Side-chain substitutions in a minibinder against an actinomycete luciferase domain-containing protein

The surface covered by the binder consisted mostly of loops of the target, a luciferase domain-containing protein from Actinomycetes. These loops presented tryptophan, isoleucine and other hydrophobic side chains alongside arginine, and neighbouring strands contributed histidines.

Target sequence: MPHRTGPRPAVSWTIPQQQESQTAPVELQERLYEHLRSLRGVETGPSRISVPGARGLVLHEGSEDPQAYLVAEVGEFAHLHPAHDGSMHLVLPADLAADVSAKGWGRPHMWAGTRLSPGFMMVFGPRDEAELAVVRGIVEASHSYASGAPALAV

Starting sequence of the 90-residue minibinder: NEIIEILKLATIVAGLPEMDEKKYKELLKKVSKKLSKKIKKELKKIDKDSEEFKQLKDLHKALKELEKKGSKKAWEKFVDAFADLGLKYQ

This is the structural model for those sequences.
């Protein structure tokens, strides 16, 4: 996984946290969403734990580990924030989440490892085609983790 | 959405923004009054049997205790109640 280029995006200090700069073009947000909803066993709908307009990605038949999900009760493993934000929340294995953060593609949630899964993180929206390919790989790894599959290389 | 606005005000009360003690105390007095009013209004609109009703009621109780005592323990209880509600708006 390459390093993300440029400075980290601004993120709001309030709860809910939002990506406030370097917002992904809406076209790329929609292409990302369409790809992710096509993944094996994924259903979509309003997010169970995000703001209005956020779109959830759900696996009904996946890992029994509740730490593999944003919302284990329903199988929500990722969600896309509304278009003005364009970021995501998702869960990764803790070592991969640390690598994603270190390479500038996201940041751990402020409650990761305390009130939330250790791998609970924000992933920044992609600015171009090259970034879209990387962010797709990150969310595919989250999908694999929630599916109970071995960790994917990103 | 009124719960999102409640959470934004509660973030200030929780002291998550980096600020000096004098600025925090000044904002706390103004924000606490506004936060309390918004919580009371929202509690009238939502189902009394819902988890959100219980969480908002707990947040309001913790806010009142923090206003009365101003102690670290009261602040920690407020932060816990804030986090419990905020975990549903990610």
């Amino acid at each position: 996984m390459p390093h993300r280029t440029g400075p980290r995006p601004a993120v709001s200090w309030t709860i809910p946290q939002q990506q406030e700069s370097q917002t992904a073009p809406v076209e790329l947000q929609e292409r990302l969403y369409e790809h992710l909803r096509s993944l094996r066993g994924v259903e979509t709908g309003p997010s169970r734990i995000s703001v209005p307009g956020a779109r959830g990605l759900v696996l009904h038949e996946g890992s029994e580990d509740p730490q593999a999900y944003l919302v284990a009760e329903v199988g929500e493993f990722a969600h896309l924030h509304p278009a003005h934000d364009g970021s995501m929340h998702l869960v990764l294995p803790a070592d991969l989440a640390a690598d994603v953060s270190a390479k500038g593609w996201g940041r751990p949630h402020m409650w990761a490892g305390t009130r939330l899964s250790p791998g609970f993180m924000m992933v920044f929206g992609p600015r171009d085609e090259a970034e879209l390919a990387v962010v797709r790989g990150i969310v595919e790894a989250s999908h694999s983790y929630a599916s109970g599959a071995p960790a994917l290389a990103v | 959405n009124e719960i999102i606005e409640i959470l934004k005000l509660a973030t200030i009360v929780a002291g998550l923004p980096e600020m000096d003690e004098k600025k925090y105390k000044e904002l706390l007095k103004k924000v606490s009054k506004k936060l309390s009013k918004k919580i009371k209004k929202e509690l009238k609109k939502i189902d009394k049997d819902s988890e959100e009703f219980k969480q908002l009621k707990d947040l309001h109780k913790a806010l009142k205790e923090l206003e009365k005592k101003g102690s670290k323990k009261a602040w920690e209880k407020f932060v816990d109640a804030f986090a419990d509600l905020g975990l549903k708006y990610q």

Nothing was measured in the laboratory, and all structures and outcomes were computed predictions.

In the starting model, the binder's first helix lay along target residues Trp13 to Pro16, and its fourth helix met target Trp111, Arg115 and Leu116. Its C-terminal loop paired with the backbone of target Ile49 and reached the histidines. Each step applied several substitutions together to the running best and was judged against it.

1. Asn1Gly and Ile4Leu altered the binder's N-terminus, where Asn1 had grazed target Pro52 and Ile4, in the first helix, had rested against target Pro16 and Val51. The prediction for the pair was far worse binding, and the starting design was retained. The variant could not be placed reliably on the target. Leucine may have fitted less well than the β-branched isoleucine, although an effect of the glycine could not be excluded.

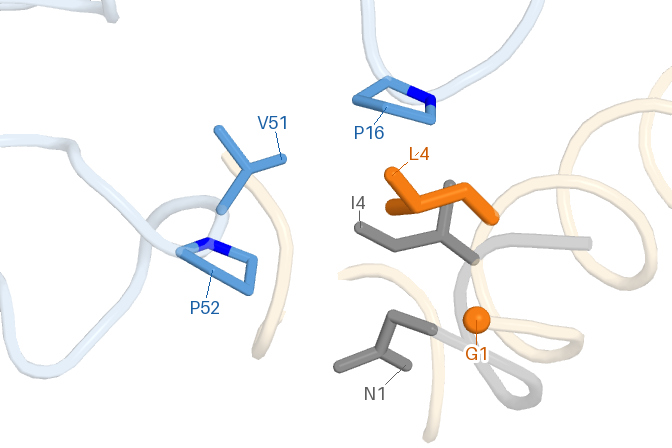
Ile4Leu and Asn1Gly are shown near target Pro16, Val51 and Pro52, with old side chains in gray, new ones in orange and target residues in blue. Each close-up shows one of several predicted models, with close polar atoms joined by dashes; the text follows the consensus of the predictions, so the two can differ.

2. Asp84Ala replaced a fourth-helix residue that formed a salt bridge with target Arg115, and Tyr89His a loop residue whose backbone paired with that of target Ile49. Computationally, this binder bound far less favorably than the running best and was discarded. No dependable binding mode emerged. Loss of the charge pair or disturbance of the terminal loop could each have been responsible.

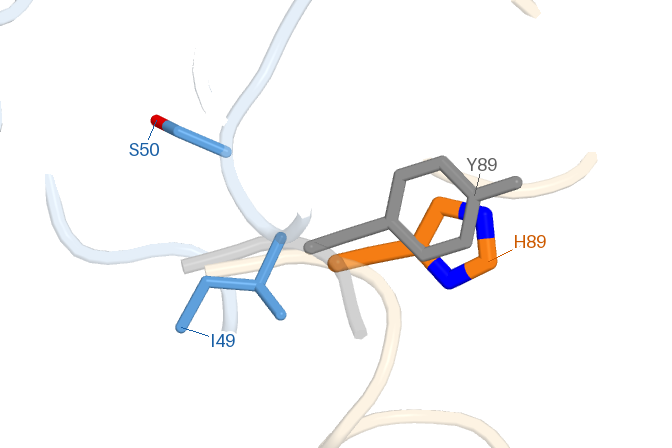
Tyr89His is shown beside target Ile49 and Ser50.

3. Lys8Arg, Lys29Asp and Val79Asp fell in the first, second and fourth helices, respectively. Lys8 had lightly touched target Thr14 and Ile15, while the other two had no persistent contact. The substitutions were predicted to leave binding about the same and were not kept. Arg8 packed against target Thr14 and made a backbone hydrogen bond with target Ile15, and Asp79 formed a salt bridge with target Arg115. These added contacts did not explain the unchanged result.

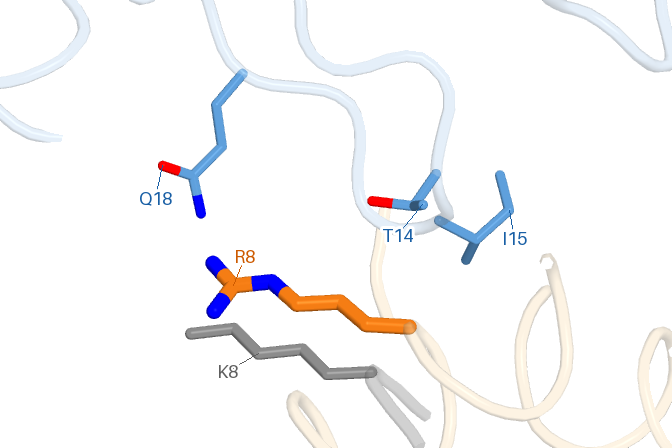
Lys8Arg is shown with target Thr14, Ile15 and Gln18.

4. Ile4Asp changed the residue lying against target Pro16 and Val51, and Gly86Phe a fourth-helix glycine at the edge of target Ile15 and Trp111. With both, the modelled complex seemed far more loosely bound, and the running best stood. The binder had no well-defined position. A carboxylate would be expected to suit the nonpolar patch poorly, and a phenyl ring may have lacked room where glycine had been.

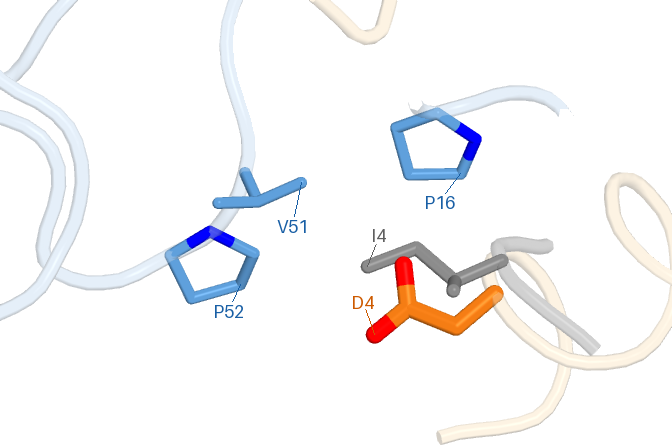
Ile4Asp is superimposed on the earlier design's pose, near target Pro16, Val51 and Pro52.

5. Ile4Ser, Thr11Arg and Gln90Asn were combined. Ile4 had contacted target Pro16 and Val51, while Thr11 had packed against target Trp13 and Thr14 and hydrogen-bonded to the target's Ile15 backbone. The terminal Gln90 had paired with and leaned on target Ile49, bonded to target His109, and used its backbone to engage target Ser50, His79, His81 and His89. The predicted change in binding was a large decrease, and the set was rejected. No credible complex was obtained, and with three interface residues altered, the loss could not be assigned to any one.

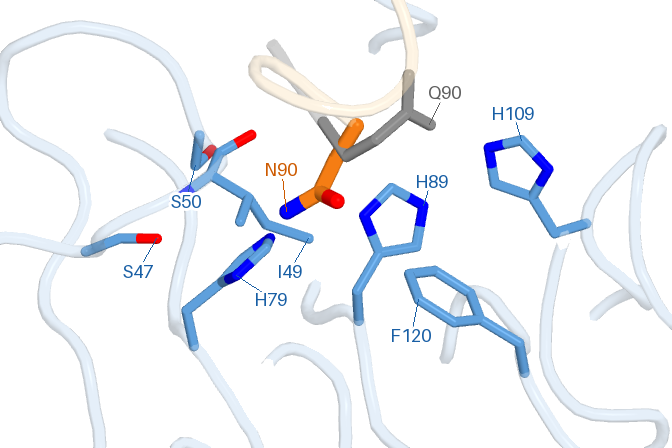
Gln90Asn is overlaid on the earlier design's pose, among target residues including Ile49, Ser50, His79, His89 and His109.

6. Leu7Val and Gly15Met in the first helix accompanied Leu87Tyr in the fourth. Leu7 had packed against target Ile15 and Leu87 against target Trp111, Arg115 and Leu116, whereas Gly15 had no regular partner. The prediction was better binding, and this variant became the running best. Val7 kept the contact with target Ile15, Met15 reached target Trp13, and Tyr87 only brushed target Ile49, Trp111 and Leu116. Elsewhere, binder Lys8 gained packing against target Pro16, while binder Gln90 lost its bond to target His89 and its packing against target His109. Covering a tryptophan with flexible, nonpolar methionine was a plausible source of the gain, but was not tested alone.

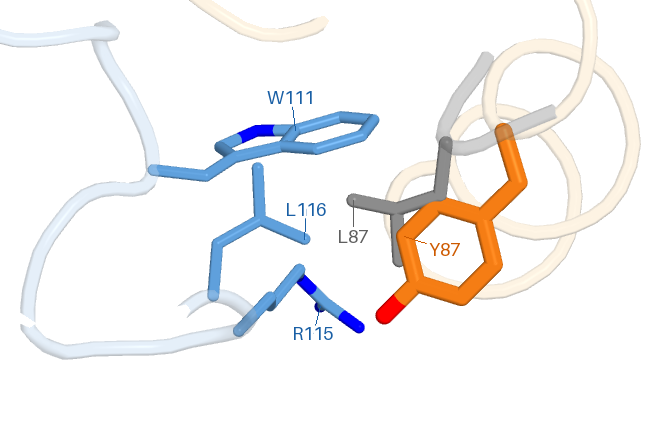
Leu87Tyr is shown with target Trp111, Arg115 and Leu116.

7. Thr11Leu, Ile12Leu and Ala83Met affected both contacting helices. Thr11 had touched target Thr14 and Met110 and bonded to the target's Ile15 backbone, Ile12 had rested on target Trp13, and Ala83 had sat against target Trp111 and Arg115. In the computation, the variant bound far less favorably than the running best, which was retained. Its placement was uncertain. Leucine cannot reproduce a hydrogen bond made by the threonine hydroxyl, and methionine may have overfilled the space occupied by alanine.

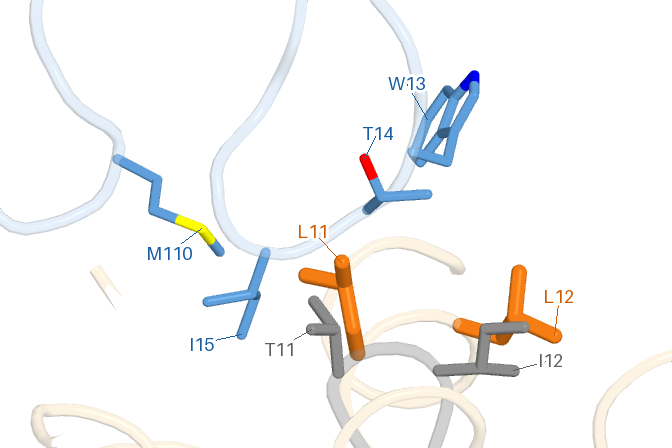
Thr11Leu and Ile12Leu are shown beside target Trp13, Thr14, Ile15 and Met110.

8. Gly86Leu enlarged a residue that had just reached target Ile15, and Gln90Ser shortened the one engaging target Ile49, Ser50, His79, His81 and His109. Together they were predicted to make the binder bind far worse, and neither was kept. The model offered no trustworthy arrangement of the two chains. Crowding at binder position 86, or a serine too short to reach target His109, might have accounted for this.

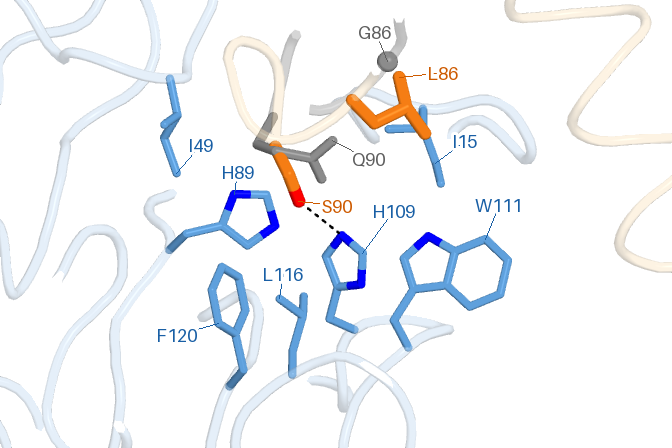
Gln90Ser and Gly86Leu are shown with target residues including Ile15, Ile49, His89, His109 and Trp111.

9. Lys88Met and Gln90Arg both lay in the terminal loop, where Lys88 had skimmed target Ile49 and Ser50 and Gln90 had bonded to these residues and the histidines. With this pair, the predicted complex seemed much more loosely bound, and the variant was dropped. No new contacts could be read with confidence. Arginine, longer than glutamine and positively charged, may have been poorly accommodated among the histidines.

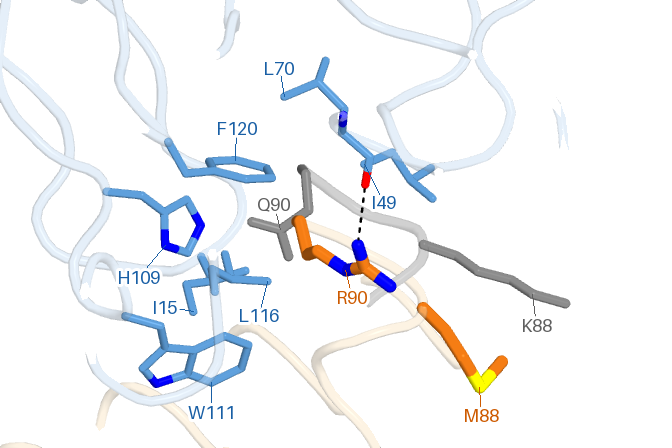
Gln90Arg and Lys88Met are shown with target residues including Ile49, Leu70, His109 and Phe120.

10. Tyr87His and Lys88Glu replaced residues with only marginal contacts, Tyr87 to target Ile49, Trp111 and Leu116, and Lys88 to target Ile49 and Ser50. Computed binding decreased sharply, leaving the running best in place. The variant lacked a reliable pose, and the light original contacts did little to explain so large an effect. A more polar ring and an added negative charge may have been unfavorable beside this hydrophobic surface.

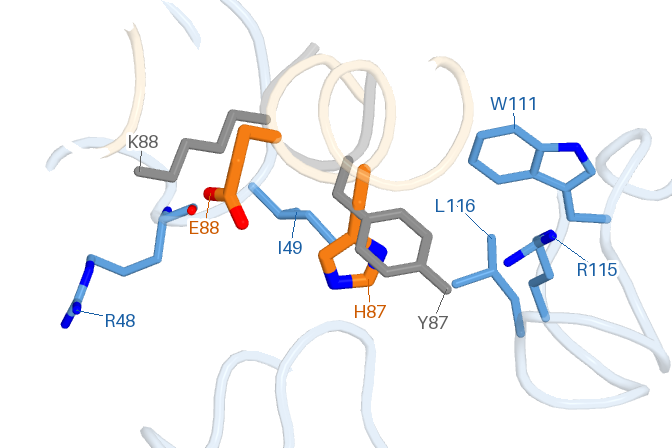
Tyr87His and Lys88Glu are shown near target Arg48, Ile49, Trp111, Arg115 and Leu116.

11. Val79Asp was paired with Lys88Thr. Val79 had made glancing contact with target Arg115, as had Lys88 with target Ile49 and Ser50. The computed verdict was better binding, and both were carried forward. Asp79 formed a salt bridge with target Arg115, Thr88 lightly touched target Arg48, Ile49 and Ser50, and binder Gln90 recovered its backbone bond to target His89. The salt bridge may have helped, but it had also appeared in step 3 without net benefit, so the threonine or the surrounding sequence probably mattered too.

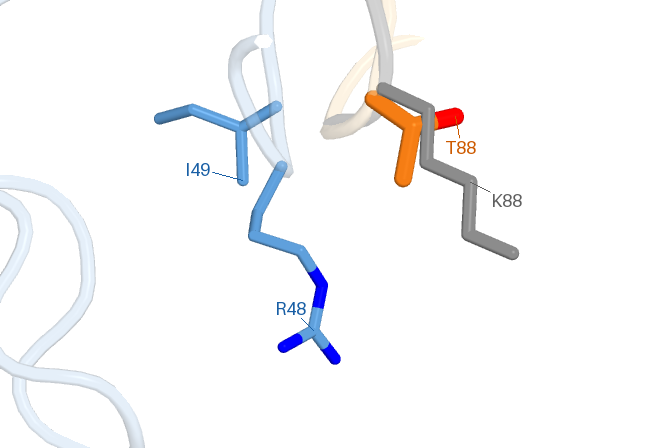
Lys88Thr is shown beside target Arg48 and Ile49.

12. Lys8Arg was combined with Gly86Ala. Lys8 by now packed against target Thr14 and Pro16 and hydrogen-bonded to the target's Gln18 and Ile15 backbone, while Gly86 grazed target Ile15 and Trp111. Computationally, the variant bound more favorably than the running best and replaced it. Arg8 retained the packing and bonded to the target's Thr14, Gln18 and Pro16 backbone, whereas Ala86 remained in light contact. Binder Ile4 lost its packing against target Val51, and binder Gln90 its bond to target His89. The guanidinium group, with its several hydrogen-bond donors, plausibly suited this loop, although Arg8 had brought no net gain in step 3 and alanine may have helped by stabilizing the helix.

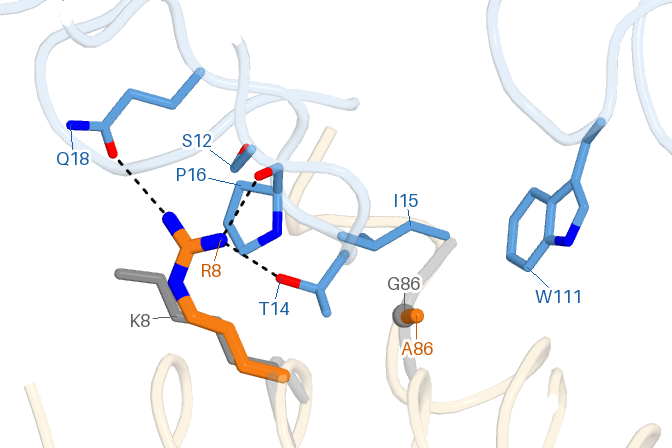
Lys8Arg and Gly86Ala are shown with target residues including Thr14, Ile15, Pro16, Gln18 and Trp111.

13. Asn1Ser at the N-terminus and Lys30Ala and Ser36Ala in the second helix changed residues with no sustained target contact. They were predicted to make no appreciable difference to binding and were not adopted. The new residues also stayed off the interface, which probably explained the result, although binder Gln90 regained its bond to target His89.

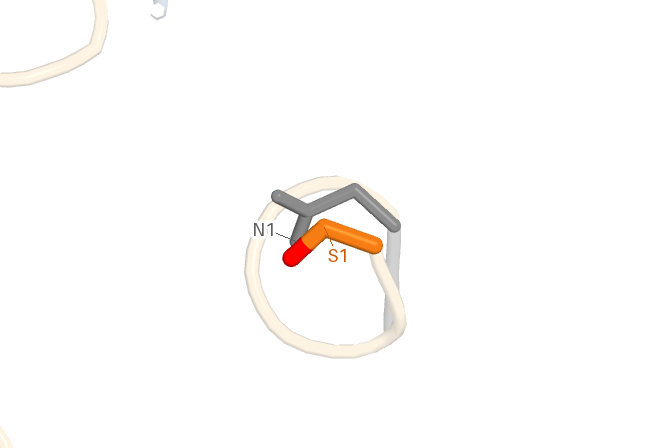
Asn1Ser is shown with no target residue near enough to be drawn.

14. Arg8Phe and Gln90Lys replaced two hydrogen-bonding residues. Arg8 had engaged target Thr14, Pro16 and Gln18, and Gln90 target Ile49, Ser50, His81 and His109. With these substitutions, the modelled complex seemed far less tightly bound, and the running best was unchanged. No convincing binding mode was found. Phenylalanine has no side-chain donors and lysine cannot accept a hydrogen bond as an amide does, so either site could have suffered.

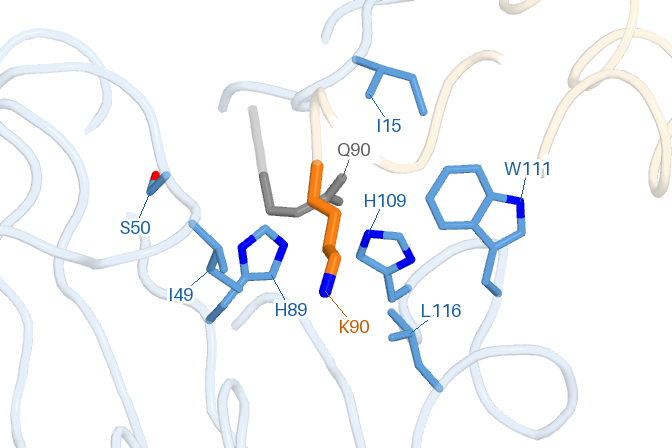
Gln90Lys is shown among target residues including Ile49, Ser50, His89 and His109.

15. Val7Phe enlarged the residue packed against target Ile15, and Asp79Gln neutralized a salt-bridge partner of target Arg115. Predicted binding fell steeply, and the pair was rejected. Phe7 still contacted target Ile15, but Gln79 only brushed target Trp111 and Arg115. Binder Arg8 also lost its bond to target Thr14 and both its bond and packing with target Pro16. The missing charge pair may have combined with a shift of the first helix caused by the bulky ring.

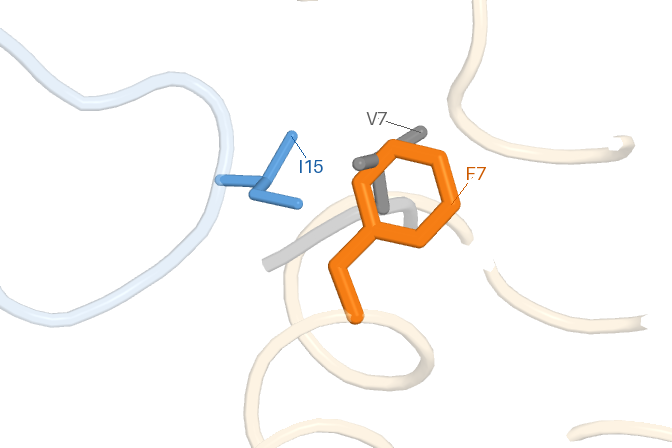
Val7Phe is shown beside target Ile15.

16. Tyr87Leu restored the starting residue and was accompanied by Thr88Ser. Tyr87 had come to pack against target Ile49, and Thr88 had skirted target residues Arg48 to Val51. The prediction was worse binding, and neither was retained. Leu87 packed instead against target Trp111 and Leu116, binder Ala86 settled against target Trp111, and binder Gln90 added contacts with target His89 and His109. Binder Arg8, however, lost the same interactions as in step 15. Those losses, with that of the tyrosine contact, may have outweighed the gains.

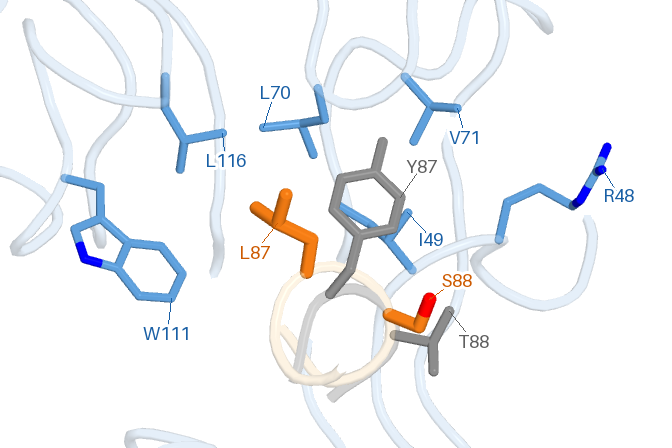
Tyr87Leu and Thr88Ser are shown with target residues including Arg48, Ile49, Trp111 and Leu116.

17. Phe82Lys replaced a fourth-helix ring lying against target Ile15 and Trp111, and Tyr89Val a residue paired through its backbone with target Ile49. Computationally, this binder bound far less favorably than the running best and was set aside. It could not be positioned with confidence. A charge between two hydrophobic target residues was a likely cause, although valine may also have altered the terminal loop.

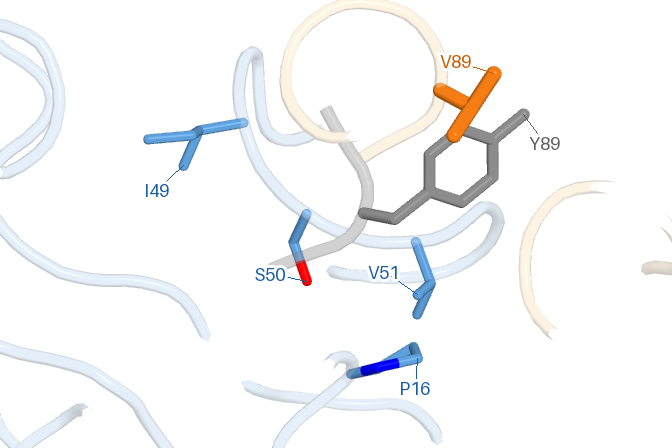
Tyr89Val is superimposed on the earlier design's pose, near target Pro16, Ile49, Ser50 and Val51.

The best design overall came from step 12 and was predicted to bind far better than the start, with a confidently modelled interface. It carried Leu7Val, Lys8Arg, Gly15Met, Val79Asp, Gly86Ala, Leu87Tyr and Lys88Thr.

Final sequence: NEIIEIVRLATIVAMLPEMDEKKYKELLKKVSKKLSKKIKKELKKIDKDSEEFKQLKDLHKALKELEKKGSKKAWEKFDDAFADLAYTYQ

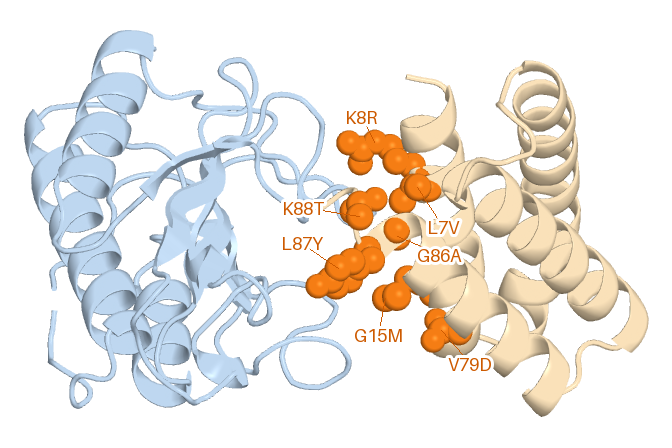
The whole final complex is shown with the target in pale blue, the binder in pale orange and the side chains that differ from the start as orange spheres.

Because no substitution was tested alone, the preferences at individual positions remained inferences. On the binder's first helix, the predictions favored nonpolar Ile4, Val7, Ile12 and Met15 against target Trp13, Ile15 and Pro16, with binder Arg8 and Thr11 supplying hydrogen bonds to the same loop. On the fourth helix, they favored acidic Asp79 and Asp80 beside target Arg115, aromatic Phe82 against target Ile15 and Trp111, small residues at positions 83 and 86, and Tyr87 against target Ile49. The preferred binder terminus was Thr88, Tyr89 and Gln90, which paired with the target's Ile49 backbone and reached its histidines. The predictions disfavored every variant that replaced binder Ile4, Thr11, Tyr89 or Gln90, as well as those with phenylalanine at position 7 or 8, a charge at 82, or a bulky side chain at 83 or 86.